Antibody Fv designs against a putative transcriptional regulator

The target was a putative transcriptional regulator from Actinomycetes: MEDGVTLPQFRMLVVLSTQGATNLVALAELLQVAPSTAMRMVDRLIAAGLADRQINPDNRRETLLQLTADGRRMVEDVTARRRAEIAAIVERLAPTQRAALVDALTAFNEAGGEPPVPAASDSELHPLGWTTV

The starting Fv, with heavy and light chains each numbered sequentially, was: VH: QVQLVQSGAEVKKPGASVKVSCKASGYTFTSSIMVWVRQAPGQGLEWMGDLHPKEGYAFYSENFKGRVTMTRDTSTSTVYMELSSLRSEDTAVYYCARDNVRLDVVDHWGQGTLVTVSS VL: DIQMTQSPSSLSASVGDRVTITCQASQDIESLLSWYQQKPGKAPKLLIYYADRLEDGVPSRFSGSGSGQDYTLTISSLQPEDFATYYCLQIWSLPDTFGQGTKLEIK

Predicted structure:
Amino acid sequence: MEDGVTLPQFRMLVVLSTQGATNLVALAELLQVAPSTAMRMVDRLIAAGLADRQINPDNRRETLLQLTADGRRMVEDVTARRRAEIAAIVERLAPTQRAALVDALTAFNEAGGEPPVPAASDSELHPLGWTTV
Amino acid sequence: QVQLVQSGAEVKKPGASVKVSCKASGYTFTSSIMVWVRQAPGQGLEWMGDLHPKEGYAFYSENFKGRVTMTRDTSTSTVYMELSSLRSEDTAVYYCARDNVRLDVVDHWGQGTLVTVSS
Amino acid sequence: DIQMTQSPSSLSASVGDRVTITCQASQDIESLLSWYQQKPGKAPKLLIYYADRLEDGVPSRFSGSGSGQDYTLTISSLQPEDFATYYCLQIWSLPDTFGQGTKLEIK
């Protein structure tokens, strides 16, 4: 909830960022919440100026939801801050600790049936929010 | 600083209507949600609905649907709540409150407006 | 609708006591839970938001905790001015719902 966004707000912003314009039902399904919950989340983002409604150009009876420029900027800013925070933590680790962390994450990914990832630095490895969306 | 100033106390007879105003200052009126909450004497807080000032639409509690209407005037930064077909059970203090949608919190409240419904 | 069940409905405690008040939601509300203090004749005042964030100007003896369905307000060392009724509010899903309130009396 730092810097003007809560975790639920951030999840909605990320979904809209990756999906582009989408309708409420699809958004509720992606977030695995009831439609009344998704509606509340979206209405709050619209009031905050982070999302807006537009009529679907291919179906005038459908309203699509999308990020505003401010909403996209918010996703970018939060993602950059998270990346910087993770980088700062990684830099405080001893080289052997960093290597052990990479080994542990690689083993975790392999146990999950994923192919090994090249030893990249910190920004694109983690499935749980350590990376850009 | 955020301030919400409500209209004064009202005494009404059953069957009448009441319209309470809430004037907002200290923030951008159209960038938040305005909530209405009531509290009957000795009772808890009851959400009545909220109004989205930018677009002017509202969501109402089913307990009041059909009797409550919320409107706003963006030029005066004022929200109105009108409750019709008043009953003695509608005697309560009515509050407006700001939902700070960036922080996901109802963070500021008006001083309250006592509405008394008596024959 | 999400029901918010607050416990206890009332309690008495002495100055200096540690007090806890709980609020249970009928479903996960993703920490979109706030706590309010209301004194007689006054509007509610925000204490805690997003389950555990202290509002500016609120004394540090107040703290919040919890996640999912279960939330707690703690007053670490009760003061005479803490006599009030306390409410939780969820705003995760429409309709917004309050707990029933907890009346705190100081012995």

Every structure and binding effect described here was computed, not measured.

Design 1. Light isoleucine 91, which lay against target Arg44, was changed to aspartate. Predicted affinity improved, and this design became the parent, the basis for further substitutions. Asp91 kept the contact and added a salt bridge and a backbone hydrogen bond to Arg44. Pairing that charge probably outweighed the loss of a salt bridge between heavy Asp99 and target Arg40.

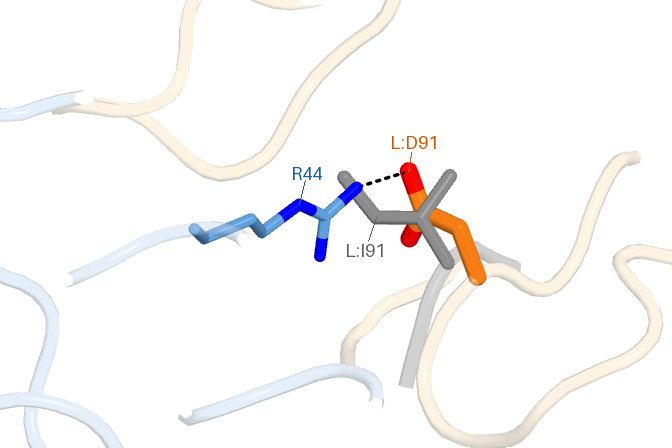
Light isoleucine 91 (gray) to aspartate (orange), beside target Arg44 (blue). Throughout, dashed lines are the polar contacts of just the one model drawn; the text goes by what most predictions agree on, which may be fewer bonds.

Design 2. Heavy serine 32, which grazed target Ala47, went to tyrosine, and light tyrosine 50, which rested on target Met1 and Pro8, to isoleucine. Computationally, this design bound less well than the parent. Tyr32 found no lasting contact and Ile50 only brushed target Thr6, so losing the aromatic ring against the proline was the likelier cost.

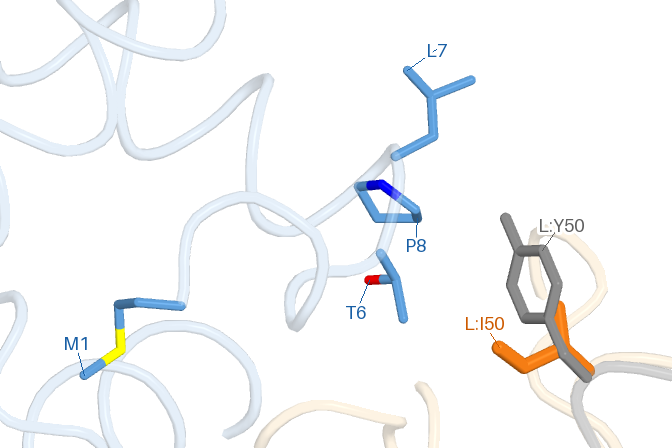
Light tyrosine 50 to isoleucine, with target Met1, Thr6, Leu7 and Pro8.

Design 3. Light serine 31, with no steady target contact, went to glycine, and light aspartate 91, paired with target Arg44, back to isoleucine. Following these substitutions, the Fv was predicted to bind more weakly. Gly31 made no contact either, and Ile91 only skimmed target Arg40 and Arg44. The missing salt bridge was the probable cause, mirroring design 1.

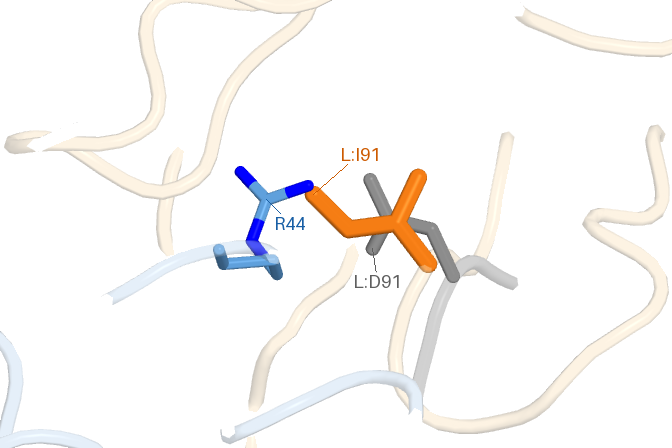
Light aspartate 91 to isoleucine, with target Arg44.

Design 4. Heavy isoleucine 33 went to asparagine, heavy aspartate 50 to lysine, heavy aspartate 99 to tyrosine and light leucine 94 to serine. Ile33 had touched target Asp43, Arg44 and Ala47, and Leu94 target Met39 and Arg40; Asp50 and Asp99 had paired with target Arg40 and Arg44, respectively. Modelled affinity fell sharply. No reliable bound arrangement emerged, plausibly because two acids were removed and a positive charge was placed by the arginines.

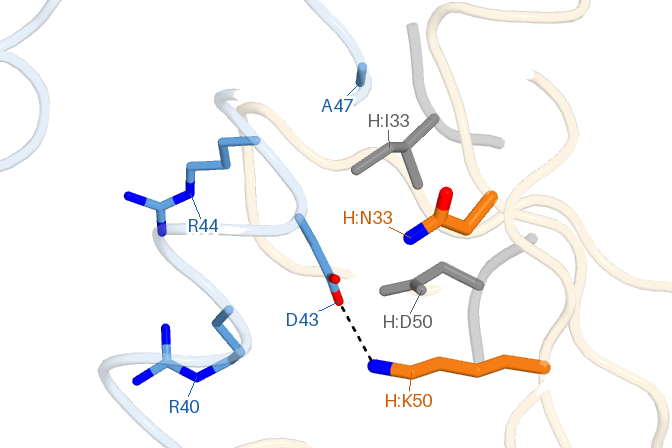
Heavy isoleucine 33 to asparagine and aspartate 50 to lysine, with target Arg40, Asp43, Arg44 and Ala47.

Design 5. Heavy aspartate 99 went to tryptophan and heavy aspartate 104 to glutamate. Both had formed salt bridges with target Arg44, and Asp104 had also hydrogen-bonded to target Thr6 and Gln9. The pair was expected to weaken binding greatly. The Fv could not be placed with confidence; a bulky ring, a longer acid or both may have disrupted the polar network.

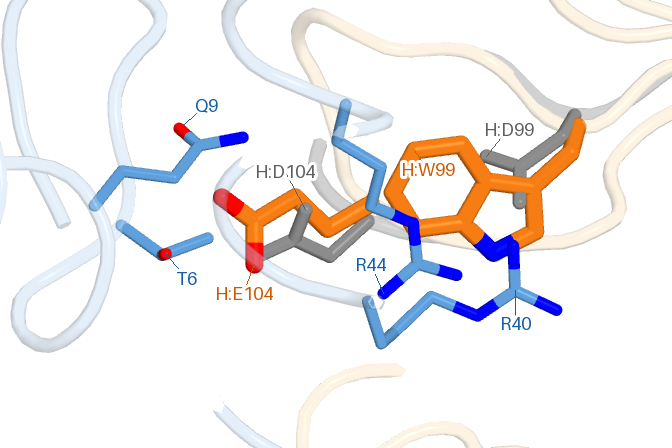
Heavy aspartate 104 to glutamate and aspartate 99 to tryptophan, overlaid on the parent's pose, with target Thr6, Gln9, Arg40 and Arg44.

Design 6. Heavy isoleucine 33 went to leucine, heavy histidine 52 to tryptophan, light arginine 53 to lysine and light aspartate 96 to leucine. Both heavy residues had contacted target Asp43 and Ala47, His52 hydrogen-bonding to their backbone; Arg53 had touched target Met1, and Asp96 had paired with target Arg40. Predicted affinity worsened. Trp52 lay against target Asp43 and Arg44, Leu96 met Arg40, and Leu33 and Lys53 made only faint contact. The lost polar bonds probably mattered, although light Asp91 gained a salt bridge to Arg40.

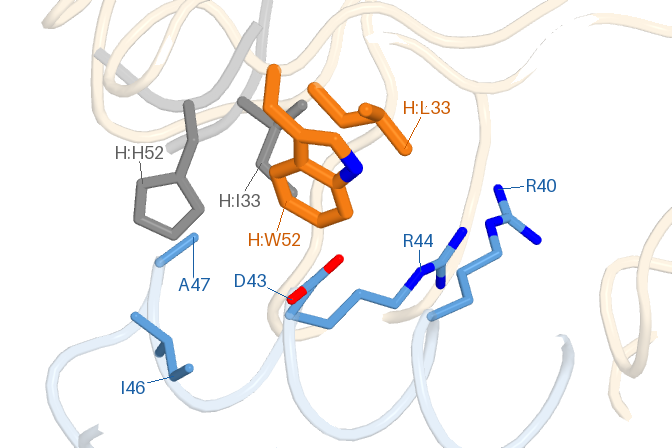
Heavy histidine 52 to tryptophan and isoleucine 33 to leucine, with target Arg40, Asp43, Arg44, Ile46 and Ala47.

Design 7. Heavy proline 53 went to isoleucine, light glutamate 30 to aspartate, light serine 31 to tyrosine and light aspartate 91 to isoleucine. Only Asp91 had held a steady contact in the parent, with target Arg44. In computed binding, this design compared unfavorably with the parent. Asp30 paired with target Arg11 and heavy Asp99 with target Arg40, but these apparently did not compensate for an uncharged Ile91 against Arg44.

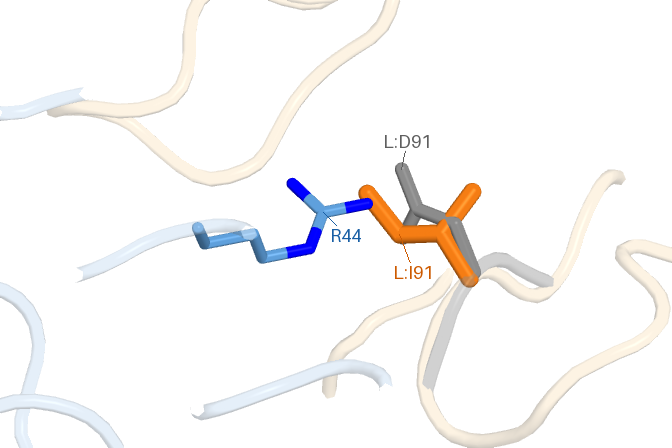
Light aspartate 91 to isoleucine, beside target Arg44.

Design 8. Heavy serine 32 went to tyrosine, heavy isoleucine 33 to arginine, light tryptophan 92 to leucine and light leucine 94 to phenylalanine. The heavy pair had adjoined target Ala47; Trp92 had covered target Pro8, Val33, Thr37 and Met41, and Leu94 target Met39 and Arg40. Afterward, predicted binding was far weaker. The complex was too uncertain to assign contacts, but losing the broad indole and adding positive charge near target Arg44 were both plausible causes.

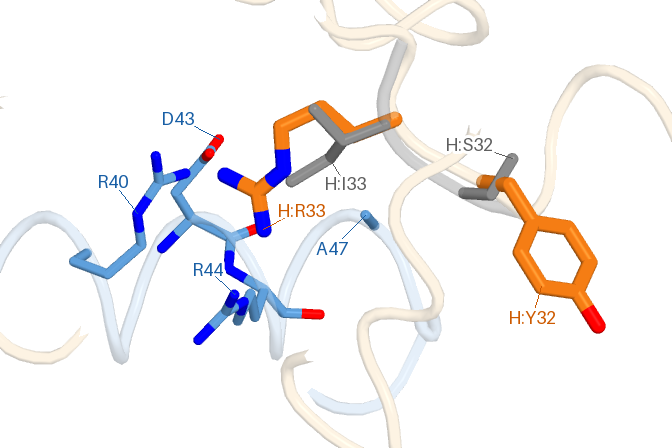
Heavy isoleucine 33 to arginine and serine 32 to tyrosine, overlaid on the parent's pose, with target Arg40, Asp43, Arg44 and Ala47.

Design 9. Heavy leucine 103, which only brushed target Met1 and Thr6, went to glutamate. Computed affinity stayed about where it was, and the parent was retained. Glu103 made the same glancing contacts, suggesting that this side chain contributed little.

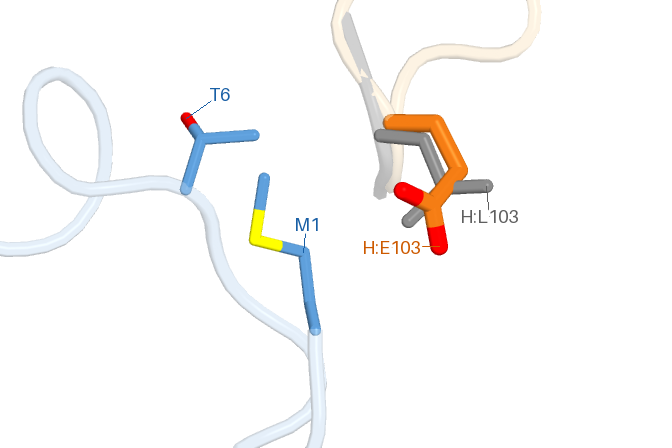
Heavy leucine 103 to glutamate, with target Met1 and Thr6.

Design 10. Heavy phenylalanine 59, which rested on target Met39 and Asp43, went to threonine, and heavy valine 101, set against target Arg44, Ala47 and Ala48, to isoleucine. Together they were expected to weaken binding severely. No dependable model of the complex resulted. Threonine may have left a gap, or isoleucine may have crowded the target helix.

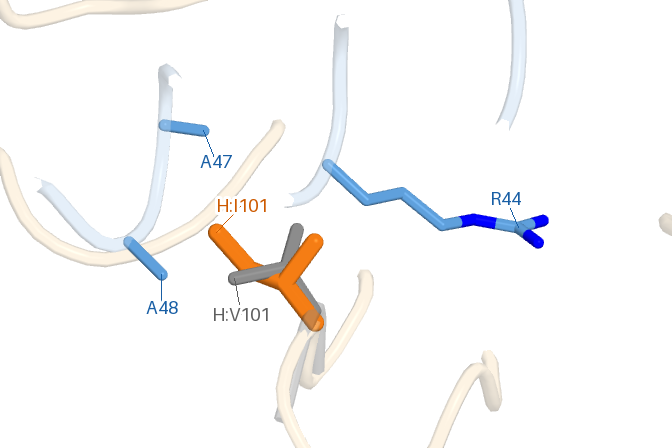
Heavy valine 101 to isoleucine, with target Arg44, Ala47 and Ala48.

Design 11. Heavy histidine 52, which contacted target Asp43, Ile46 and Ala47, went to asparagine, and light leucine 94, on target Met39 and Arg40, to isoleucine. Predicted affinity improved, making this the new parent. Asn52 gave up the hydrogen bond to Ala47 but bonded to both the backbone and side chain of Asp43. Ile94 kept its packing and added a main-chain hydrogen bond with target Ser36. Either new bond could have explained the gain.

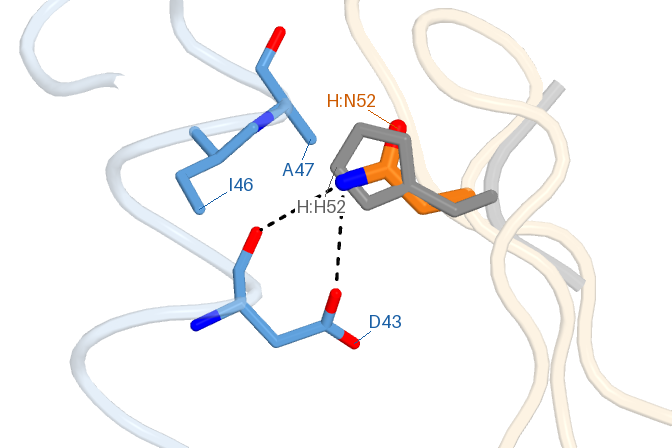
Heavy histidine 52 to asparagine, with target Asp43, Ile46 and Ala47.

Design 12. Heavy serine 32, which grazed target Ala47, went to histidine, and heavy arginine 102, which touched target Ala48 and hydrogen-bonded to its backbone, to phenylalanine. Computationally, this design bound comparably to the parent, which was kept. His32 remained marginal, Phe102 lay on Ala48 without the hydrogen bond, and heavy Lys54 reached target Ala47. Nonpolar contact may have offset the lost bond.

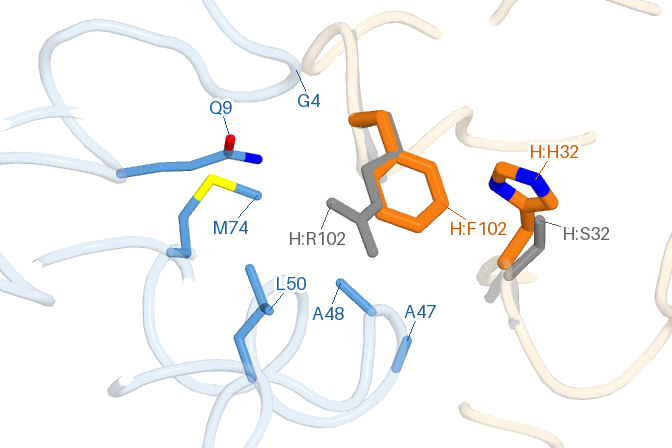
Heavy arginine 102 to phenylalanine and serine 32 to histidine, with target Ala47, Ala48, Leu50 and Met74.

Design 13. Heavy arginine 102, the partner of target Ala48, went to phenylalanine alone. Following this substitution, the Fv was modelled to bind about as strongly as before, and the parent stood. The ring again rested on Ala48, implying that the arginine's charge and hydrogen bond were dispensable.

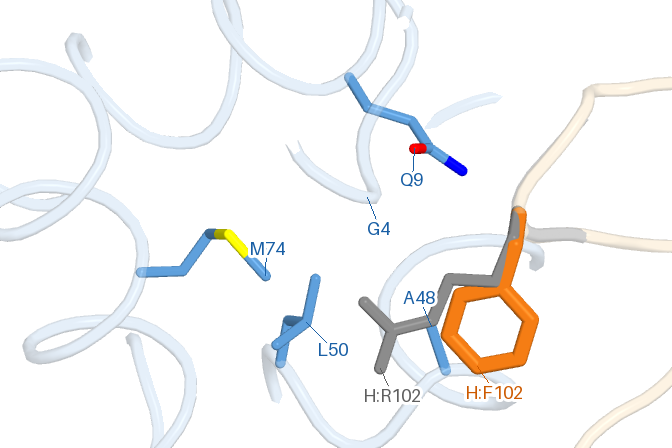
Heavy arginine 102 to phenylalanine, with target Gly4, Gln9, Ala48, Leu50 and Met74.

Design 14. Heavy arginine 102 went to tryptophan, light leucine 33 to valine, light aspartate 91 to isoleucine and light isoleucine 94 to phenylalanine. Arg102 had contacted target Ala48, Asp91 target Arg44, and Ile94 target Ser36, Met39 and Arg40; Leu33 had no steady partner. Predicted affinity fell. Trp102 spread across target Met1, Ala48, Leu50 and Met74, but Ile91 lacked the salt bridge and Phe94 lost the bond to Ser36. Those losses probably outweighed the added surface.

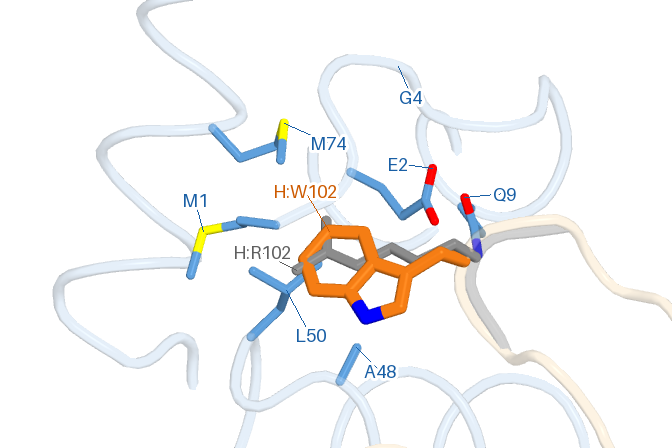
Heavy arginine 102 to tryptophan, with target Met1, Ala48, Leu50 and Met74.

Design 15. Heavy aspartates 99 and 104, both paired with target Arg44, went to glycine. Light serine 93, hydrogen-bonded to target Ser36 and Thr37, went to threonine, and light isoleucine 94, on target Met39 and Arg40, to alanine. These substitutions were expected to weaken binding drastically. Both salt bridges vanished, Thr93 held only Thr37, and Ala94 scarcely reached Arg40. Stripping the acids from CDR-H3 probably contributed, though their effect was not isolated.

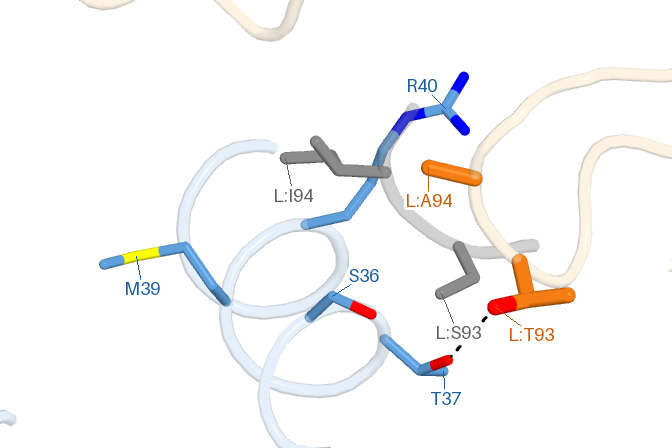
Light serine 93 to threonine and isoleucine 94 to alanine, with target Ser36, Thr37, Met39 and Arg40.

Design 16. In the heavy chain, serine 32 went to histidine, aspartate 50 to asparagine, proline 53 to isoleucine and arginine 102 to phenylalanine. Ser32 had grazed target Ala47, Arg102 had held target Ala48, and Pro53 had no steady contact; Asp50 had paired with target Arg40 while sitting near target Asp43. Predicted affinity improved, and all four were kept. Asn50 only brushed Arg40, which heavy Asp99 now engaged; Ile53 stayed off the target, and His32 and Phe102 behaved as in design 12. Since that design was neutral, the gain probably involved Asn50 relieving repulsion from Asp43, or Ile53 acting indirectly on its loop.

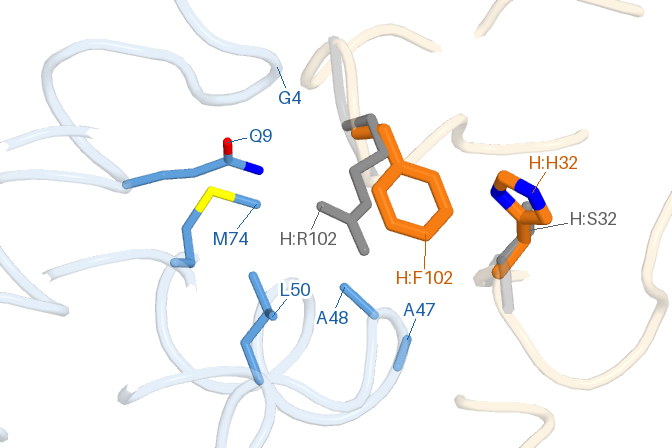
Heavy arginine 102 to phenylalanine and serine 32 to histidine, beside target Ala47, Ala48, Leu50 and Met74.

Design 16 was the best overall, with a confidently modelled interface and far better predicted binding than the starting Fv. It carried heavy His32, Asn50, Asn52, Ile53 and Phe102, and light Asp91 and Ile94: VH: QVQLVQSGAEVKKPGASVKVSCKASGYTFTSHIMVWVRQAPGQGLEWMGNLNIKEGYAFYSENFKGRVTMTRDTSTSTVYMELSSLRSEDTAVYYCARDNVFLDVVDHWGQGTLVTVSS VL: DIQMTQSPSSLSASVGDRVTITCQASQDIESLLSWYQQKPGKAPKLLIYYADRLEDGVPSRFSGSGSGQDYTLTISSLQPEDFATYYCLQDWSIPDTFGQGTKLEIK

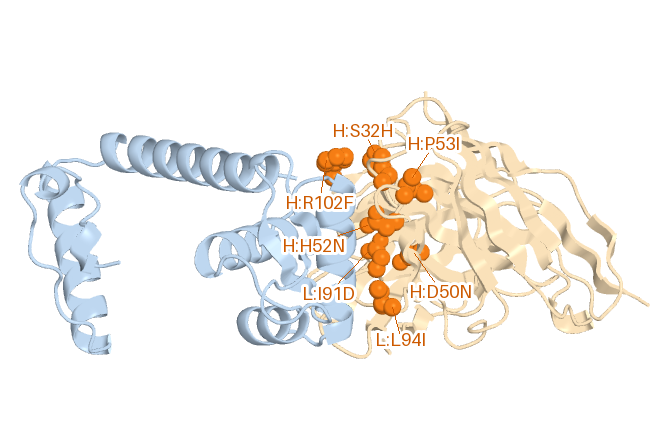
The final complex, with the target pale blue, the Fv pale orange and side chains differing from the start as orange spheres.

The predictions favored aspartates around target Arg40 and Arg44, at heavy 99 and 104 and light 91 and 96, with light 91 the only one tested alone. Near target Asp43, they favored designs with neutral asparagines at heavy 50 and 52. Nonpolar contact came from heavy Ile33, Phe59 and Val101 and light Tyr50, Trp92 and Ile94, while light Ser93 supplied hydrogen bonds. Heavy 102 tolerated phenylalanine, and heavy 103 glutamate. Largely on the evidence of combined substitutions, the predictions argued against replacing those four acids, putting positive charge at heavy 33 or 50, or shrinking the aromatic contacts.